# Fitting a helical minibinder to a SnoaL-like domain

The site on this SnoaL-like domain protein from Mycobacteriales posed a mixed chemical problem. Its strands offered methionines, isoleucines and a proline, interspersed with aspartates and a histidine and bordered by a loop bearing hydroxyl groups. A binder had to cover the greasy surface without stranding the polar groups.

Target sequence: MSSAPFADELLATVQASPAAVGAHDKDTWVGLFATYGQVNDPVGSRPHIGESAIGKFYDTFIAPNTIVFDVENDVVAGMSVLRDLTIHTTMSTGVTMHIPMHLRYDVVEDGRPRPSRSTGYSPTGNYAP

Starting binder: MGELYTKKEALELLEELFELAKANGVAKYFKEAYEIFKKMIEEIKGEDISEELDLDLEIFEFMVYNAILAHKIKKARQ

Predicted starting complex, target first:
Amino acid sequence: MSSAPFADELLATVQASPAAVGAHDKDTWVGLFATYGQVNDPVGSRPHIGESAIGKFYDTFIAPNTIVFDVENDVVAGMSVLRDLTIHTTMSTGVTMHIPMHLRYDVVEDGRPRPSRSTGYSPTGNYAP
Amino acid sequence: MGELYTKKEALELLEELFELAKANGVAKYFKEAYEIFKKMIEEIKGEDISEELDLDLEIFEFMVYNAILAHKIKKARQ
Repeated sequence: MSSAPFADELLATVQASPAAVGAHDKDTWVGLFATYGQVNDPVGSRPHIGESAIGKFYDTFIAPNTIVFDVENDVVAGMSVLRDLTIHTTMSTGVTMHIPMHLRYDVVEDGRPRPSRSTGYSPTGNYAP
Repeated sequence: MGELYTKKEALELLEELFELAKANGVAKYFKEAYEIFKKMIEEIKGEDISEELDLDLEIFEFMVYNAILAHKIKKARQ
């Protein structure tokens, strides 16, 4: 893989996800994924593949909540970023939780002007070469 | 999800999820939310929970599984 500038691009790409989630910006968040990108969260569930399915995932698990990411560690490994974090979620009923999470973000090229991503802690990447 | 639970089904799910969290060493992250959800469900006067509460129980389940995996990964790194 490329030098440190490529690793910086991977980190920047992964960091855009928490910002879009915190802003309740569905179009931006869904747009971070490649054409055939996927979300596999929780592990063992059927992956949510493509814009429509990822949008439905957003509507179910992100949109109803106020979510703050407290990122503890990002480690670049090849074309992946491994993230340890605590997620602070206030749900629609007002119930609040502070949950440890581990995410693997796989970045792929899909012919679009920006790197492709997935989110979740599954070993599956989205559109991987 | 999207389907409404009865009050009884919601309590059963909540208890099952909290037991799962306990069995996997992550109960501390869910104890406060569990107690609040339990009280909310128990105070419902009808047979069915609201759509809002049903959705939040689905999110609670989602978070239990995520916490379990994060916990296992941390232990494996040691």

All structures and binding outcomes here were computed by prediction, and none was measured in the lab. The binder met the target with its second and third helices. Each step made substitutions in the running best, initially the starting binder, and was compared with it.

## The strand from Pro100 to His102 and its neighbours

The first step put serine in place of Tyr29 and valine in place of Ala70, and came out far behind in the prediction. Both original residues had rested on the target's Pro100, with Ala70 also touching Met101. The variant could not be placed with confidence, so lost aromatic packing and crowding by valine were only possible explanations.

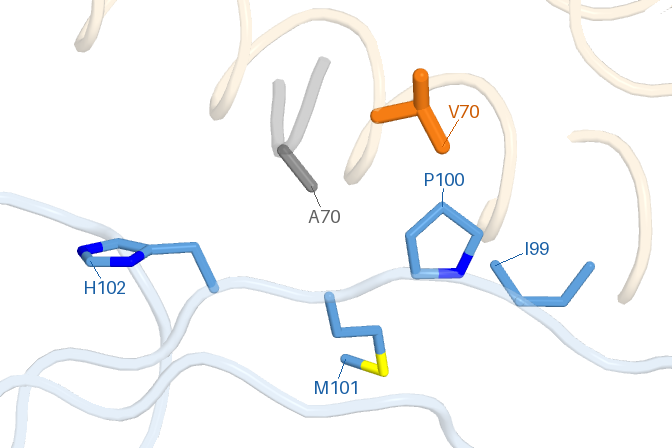
Valine in place of Ala70, with the variant laid onto the earlier pose, showing the old side chain in gray, the new in orange and target residues Ile99 to His102 in blue. Here and below, any dashes link polar atoms that lie close in one sampled model; the text goes by what most predictions agree on, which may be fewer bonds.

Tyrosines in place of both Ile73 and Arg77 left predicted binding about level. Tyr73 still lay against the target's His102, while Tyr77 found no lasting partner after giving up the salt bridge to the target's Asp84. That ion pair was evidently dispensable in this combination.

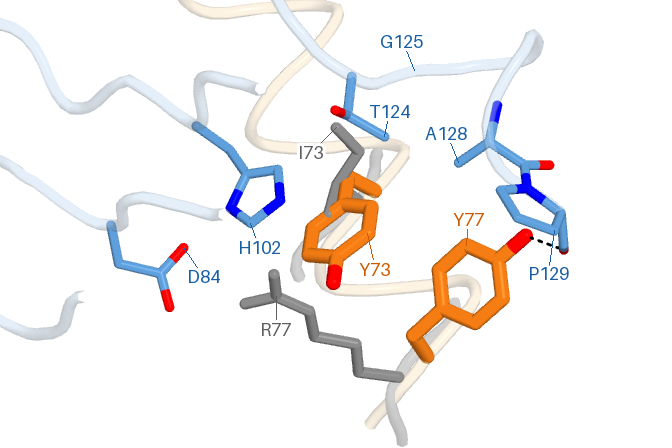
Tyrosines in place of Ile73 and Arg77, near the target's Asp84 and His102.

Lysine in place of Asn66, with asparagine in place of Leu69, also made little difference to the prediction. Lysine traded a hydrogen bond to the target's Asp41 for a salt bridge and stayed against Met101, a reasonable exchange beside a carboxylate. Position 69 merely grazed the target before and after.

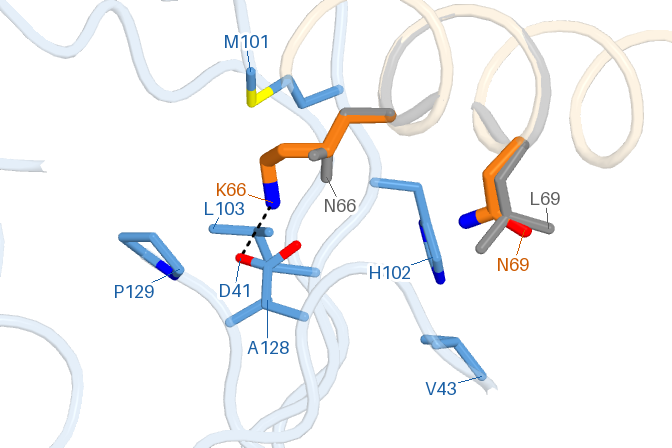
Lysine in place of Asn66 and asparagine in place of Leu69, near the target's Asp41, Val43, Met101 and His102.

With glutamine in place of Ile73 and leucine in place of Arg77, the design was expected to be a much weaker binder. Gln73 still reached the target's His102, but Leu77 lost the bridge to Asp84. The tyrosine pair had tolerated that loss, so perhaps its larger rings had compensated in a way these residues could not.

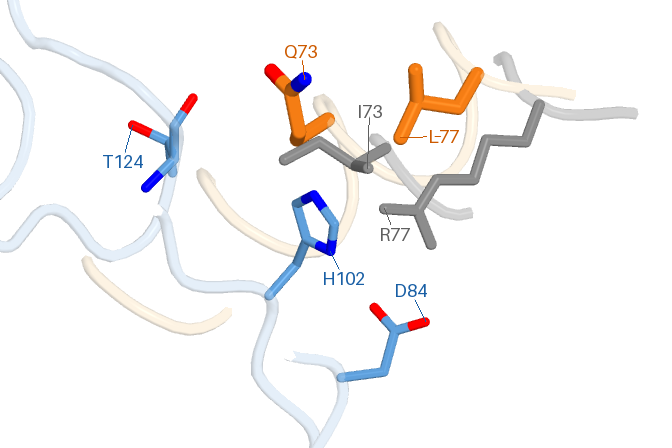
Glutamine in place of Ile73 and leucine in place of Arg77, near the target's Asp84 and His102.

## The methionine patch and the hydroxyl loop

Asparagine in place of Tyr29 and lysine in place of Phe37 came out far behind in the prediction. Asn29 hydrogen-bonded to the backbone of the target's His98 but no longer covered Pro100. Lys37 kept the target's Met91 and lost Val95. Two aromatic rings had given way to polar groups over a greasy surface, probably a poor trade.

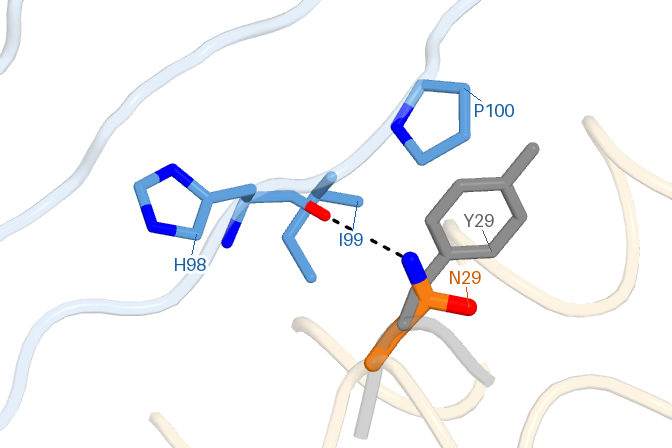
Asparagine in place of Tyr29, beside the target's His98, Ile99 and Pro100.

Next came leucine in place of Ala33 and glutamine in place of Asp56, giving a design expected to be a weaker binder. Leucine extended its position's reach from the target's Met97 to Met91 and Val95. However, Asp56 had hydrogen-bonded to both backbone and side chains of the target's Ser92 and Thr93, and the longer glutamine bonded only to Ser92. The extra packing apparently did not make up for that network.

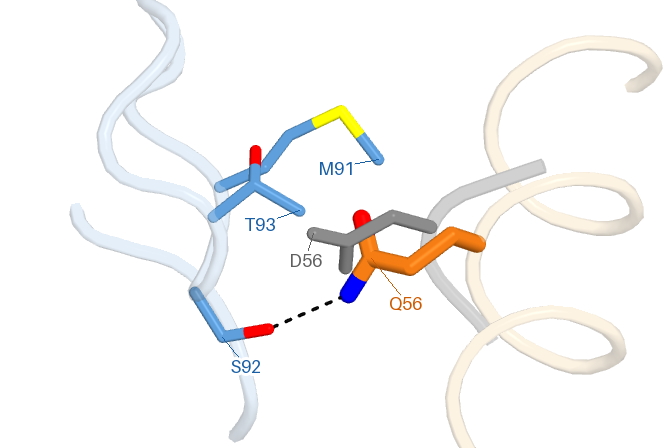
Glutamine in place of Asp56, beside the target's Met91, Ser92 and Thr93.

## Helix 3 opposite Val43 and His102

Histidine in place of Leu69, together with valine in place of Ile73, came out ahead in the prediction and became the running best. Leucine had only brushed the target's Val43, whereas histidine settled against both Val43 and His102, and Val73 kept its own contact with His102. A flat, partly polar ring plausibly suited this mixed surface, although the two substitutions were not separated.

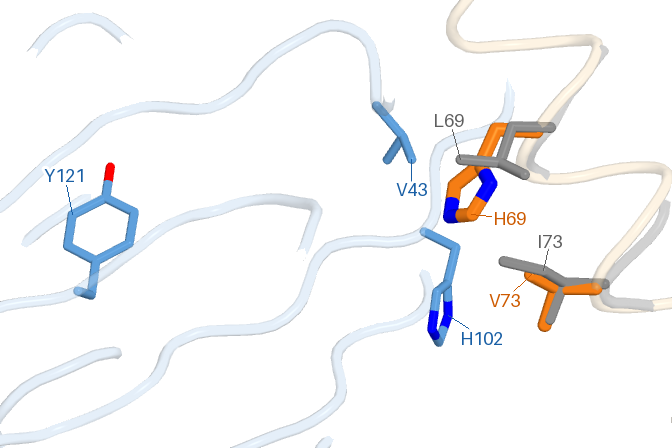
Histidine in place of Leu69 and valine in place of Ile73, near the target's Val43 and His102.

Arginine in place of Asn66 and serine in place of His69 fell behind this design in the prediction. Arginine formed a salt bridge with the target's Asp41, but serine scarcely reached Val43 and left His102. The binder's Ala67 and Ala70 also came off the target's Pro100. Since lysine had been tolerated at 66, the missing ring or arginine's bulk seemed likelier causes than charge.

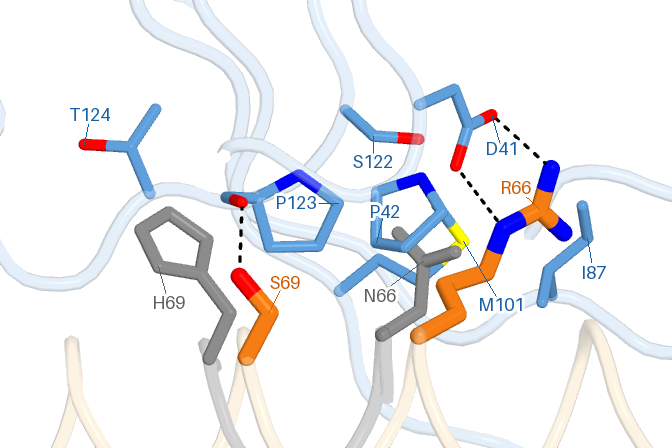
Arginine in place of Asn66 and serine in place of His69, near the target's Asp41, Pro42 and Met101.

## Both ends of the interface

A weaker binder was expected from tyrosine in place of Phe30 and serine in place of Glu52. Tyr30 retained the contacts with the target's Met97 and Ile99 but brought a hydroxyl into nonpolar surroundings. The short serine hardly reached the target's Ser92 and Thr93, where glutamate had rested. Either change could have been responsible.

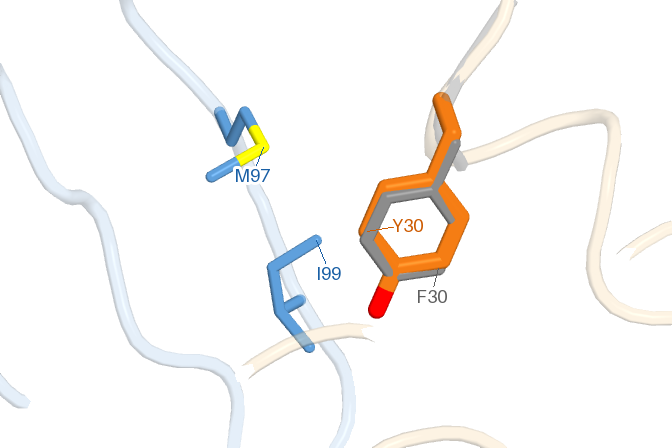
Tyrosine in place of Phe30, beside the target's Met97 and Ile99.

Leucines in place of Val73 and Arg77 came out far behind in the prediction. Leu73 touched the target's Ala128 as well as His102, but the bridge to Asp84 vanished. Contacts with the target's Pro64, Thr93 and Pro100 dropped away too, suggesting that the binder had shifted along its length.

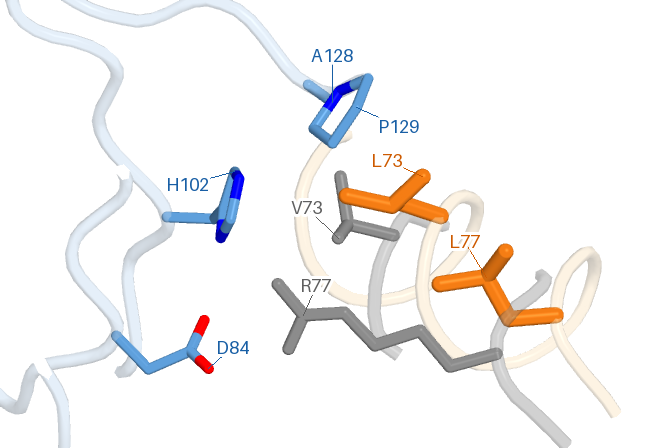
Leucines in place of Val73 and Arg77, near the target's Asp84, His102 and Ala128.

Glutamine in place of His69, with leucine in place of Val73, was expected to make a much weaker binder. Leu73 stayed on the target's His102, but glutamine kept neither of histidine's contacts, and the binder's Tyr65 left the target's Pro42. This fitted a useful role for the ring, though Leu73 had now appeared in two large setbacks and might have contributed.

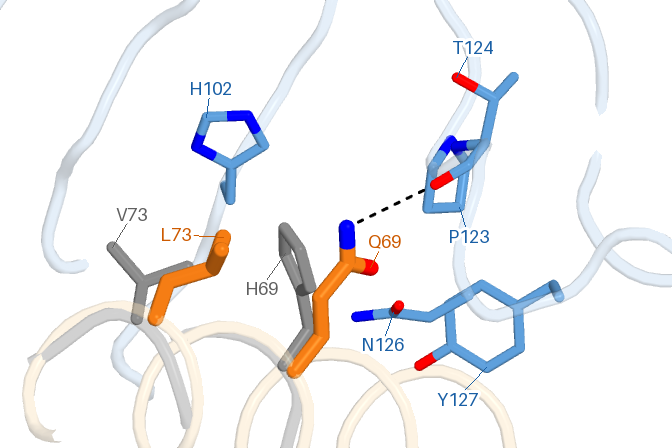
Glutamine in place of His69 and leucine in place of Val73, with the old binder laid onto the new pose, near the target's His102.

Methionine in place of Ala33 and glutamate in place of Arg77 put the design far behind in the prediction. Methionine spread across the target's Val95, Thr96 and Met97, while the binder's Glu52 lost its hold on the hydroxyl loop. Glu77 set a negative charge close to the target's Asp84, probably turning attraction into repulsion.

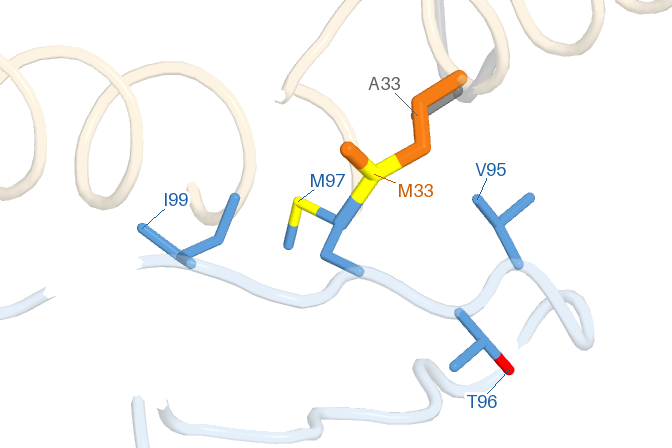
Methionine in place of Ala33, beside the target's Val95, Thr96 and Met97.

## The hydrophobic centre and its polar border

With proline in place of Ala33 and methionine in place of Phe62, the design was expected to be a stronger binder, and it became the running best. Both kept their predecessors' partners on the target: Met97 for proline, and Asp41, Pro42, Phe57 and Phe61 for methionine. Elsewhere, the binder's Leu53 gained the target's Thr93 and Leu55 gained Phe61, while a few other contacts lapsed. A flexible methionine or a proline-adjusted helix might have improved the seating, but the contacts did not clearly explain the gain.

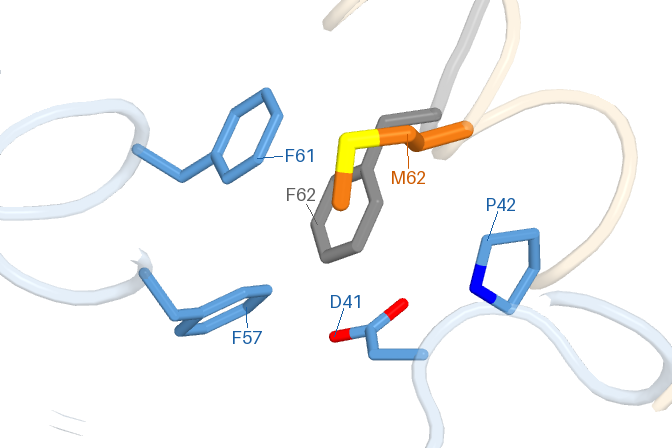
Methionine in place of Phe62, among the target's Asp41, Pro42, Phe57 and Phe61.

Threonine in place of Ile59 and glycine in place of Met63 came out roughly even in the prediction. Threonine kept the target's Met91 but lost Phe61, and glycine only skimmed Met97 and Ile99. New contacts with the target's Ser92 and Pro100 may have offset the missing bulk. Both substitutions were left behind.

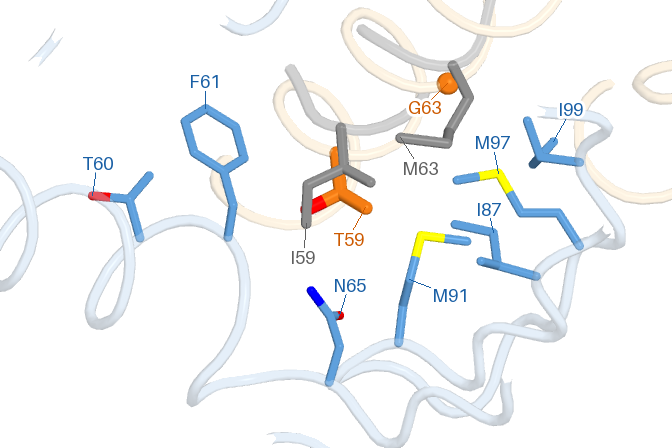
Threonine in place of Ile59 and glycine in place of Met63, near the target's Phe61, Met91, Met97 and Ile99.

A much weaker binder was expected with phenylalanine in place of Asp56 and glutamine in place of Asn66. Phe56 still lay against the target's Met91 and Thr93 but could offer the loop no side-chain hydrogen bonds. Gln66 kept the target's Met101 and lost the bond to Asp41. Two polar anchors had gone at once, so their shares of the loss were unknown.

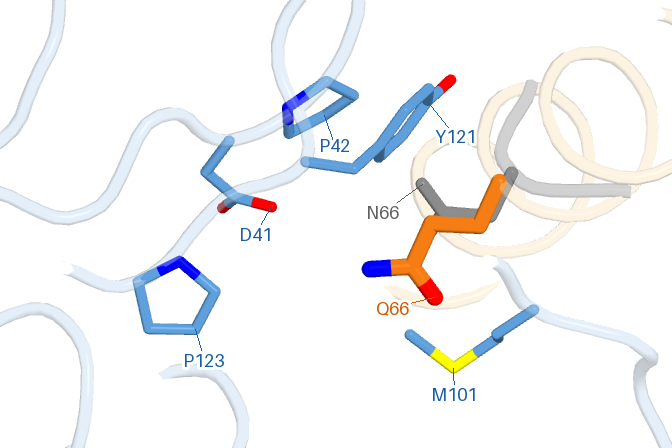
Glutamine in place of Asn66, near the target's Asp41, Pro42 and Met101.

Phenylalanine in place of Pro33, with glutamine in place of Glu52, came out behind in the prediction. Gln52 hydrogen-bonded to the target's Ser92, and the new ring reached Met91 and Val95 as well as Met97. Yet the binder's Phe37 lost the target's Met91, and Asp56 lost its bond to the Ser92 backbone. Bulk at 33 may have displaced its neighbours, though it was never tried alone.

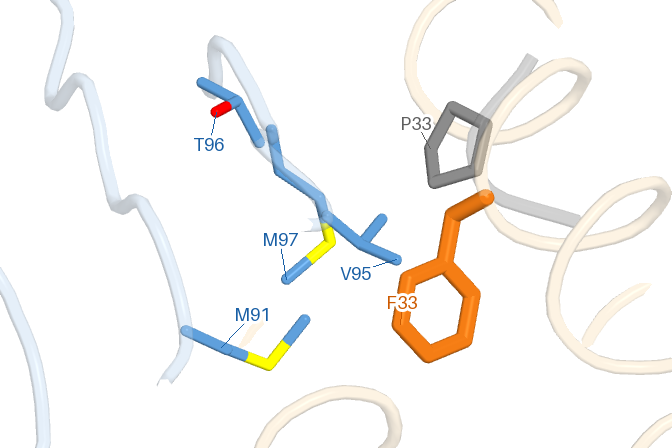
Phenylalanine in place of Pro33, beside the target's Met91, Val95 and Met97.

Predicted binding was essentially unchanged by asparagine in place of Asp56 and isoleucine in place of Val73, so the running best stood. Asparagine preserved the hydrogen bonds to the side chains of the target's Ser92 and Thr93, though not those to the backbone. Isoleucine met the target's His102 as valine had. Length and hydrogen bonding seemed to matter more than charge at 56.

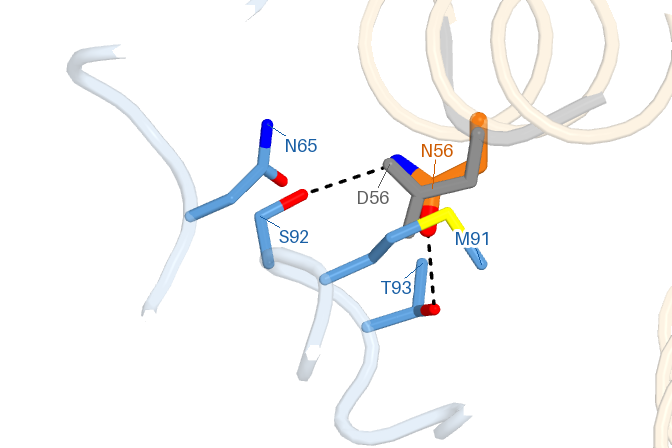
Asparagine in place of Asp56, beside the target's Met91, Ser92 and Thr93.

Tyrosine in place of Phe37, again with asparagine in place of Asp56, likewise finished level in the prediction. Tyr37 held the target's Val95 but released Met91, and Asn56 bonded to the loop as before. The binder's Glu52 added a hydrogen bond to the target's Ser92, possibly helping to balance the lost packing.

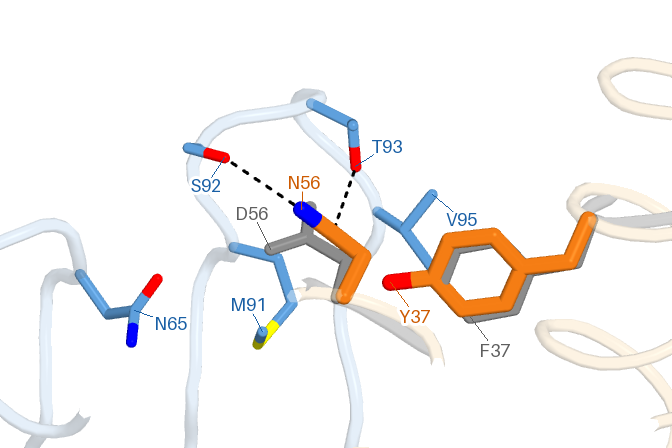
Asparagine in place of Asp56 and tyrosine in place of Phe37, near the target's Met91, Ser92, Thr93 and Val95.

Valine in place of Ile49 and glycine in place of Met63 came out neither ahead nor behind in the prediction. Position 49, in a binder loop, had no steady target contact with either residue. Glycine gave up nearly all of methionine's packing, while the binder's Phe60 and Ala67 reached the target's Met97 and Pro100. Neighbours apparently could cover for this side chain.

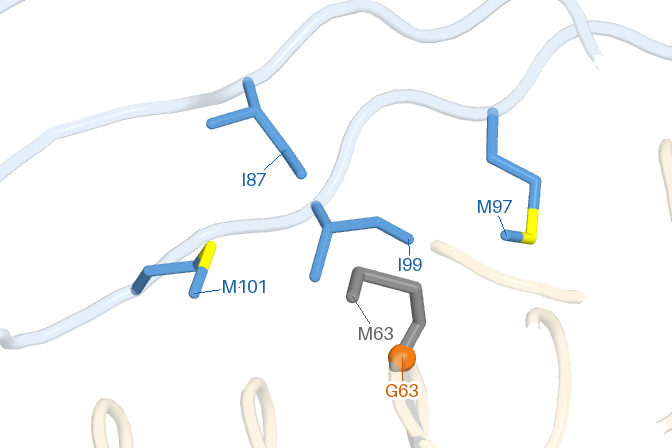
Glycine in place of Met63, near the target's Ile87, Met97, Ile99 and Met101.

## The complex as a whole

The best design carried proline in place of Ala33, methionine in place of Phe62, histidine in place of Leu69 and valine in place of Ile73. It came out far ahead of the starting binder in the prediction, with a confidently modelled interface.

Final binder: MGELYTKKEALELLEELFELAKANGVAKYFKEPYEIFKKMIEEIKGEDISEELDLDLEIFEMMVYNAIHAHKVKKARQ

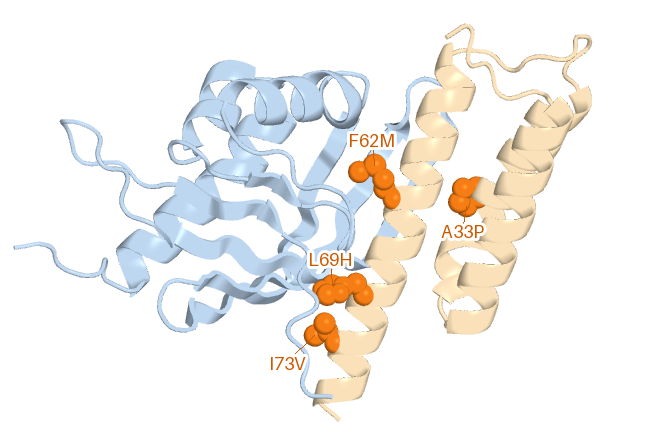
The final complex, with the target in pale blue, the binder in pale orange and the side chains that differ from the start as orange spheres.

## What the target wants

Because substitutions came in pairs, these preferences are inferences. The predictions favored aromatic cover from binder positions 29, 30 and 37 over the target's hydrophobic stretch from Met91 to Pro100, with compact residues at 33 and 70. They favored methionine at 62 against the target's Pro42, Phe57 and Phe61, and histidine at 69 with valine or isoleucine at 73 around the target's His102. Binder positions 59 and 63 tolerated smaller residues.

On the polar border, the predictions favored aspartate or asparagine at binder position 56 for the target's Ser92 and Thr93, with glutamate nearby at 52. Asparagine or lysine at 66 suited the target's Asp41. Arginine at 77, facing the target's Asp84, was the safest choice, although tyrosine was tolerated alongside Tyr73.

The predictions argued against small polar residues at binder position 29, lysine at 37, bulk at 33, glutamine or phenylalanine at 56, giving up histidine at 69, leucine at 73, and leucine or glutamate at 77.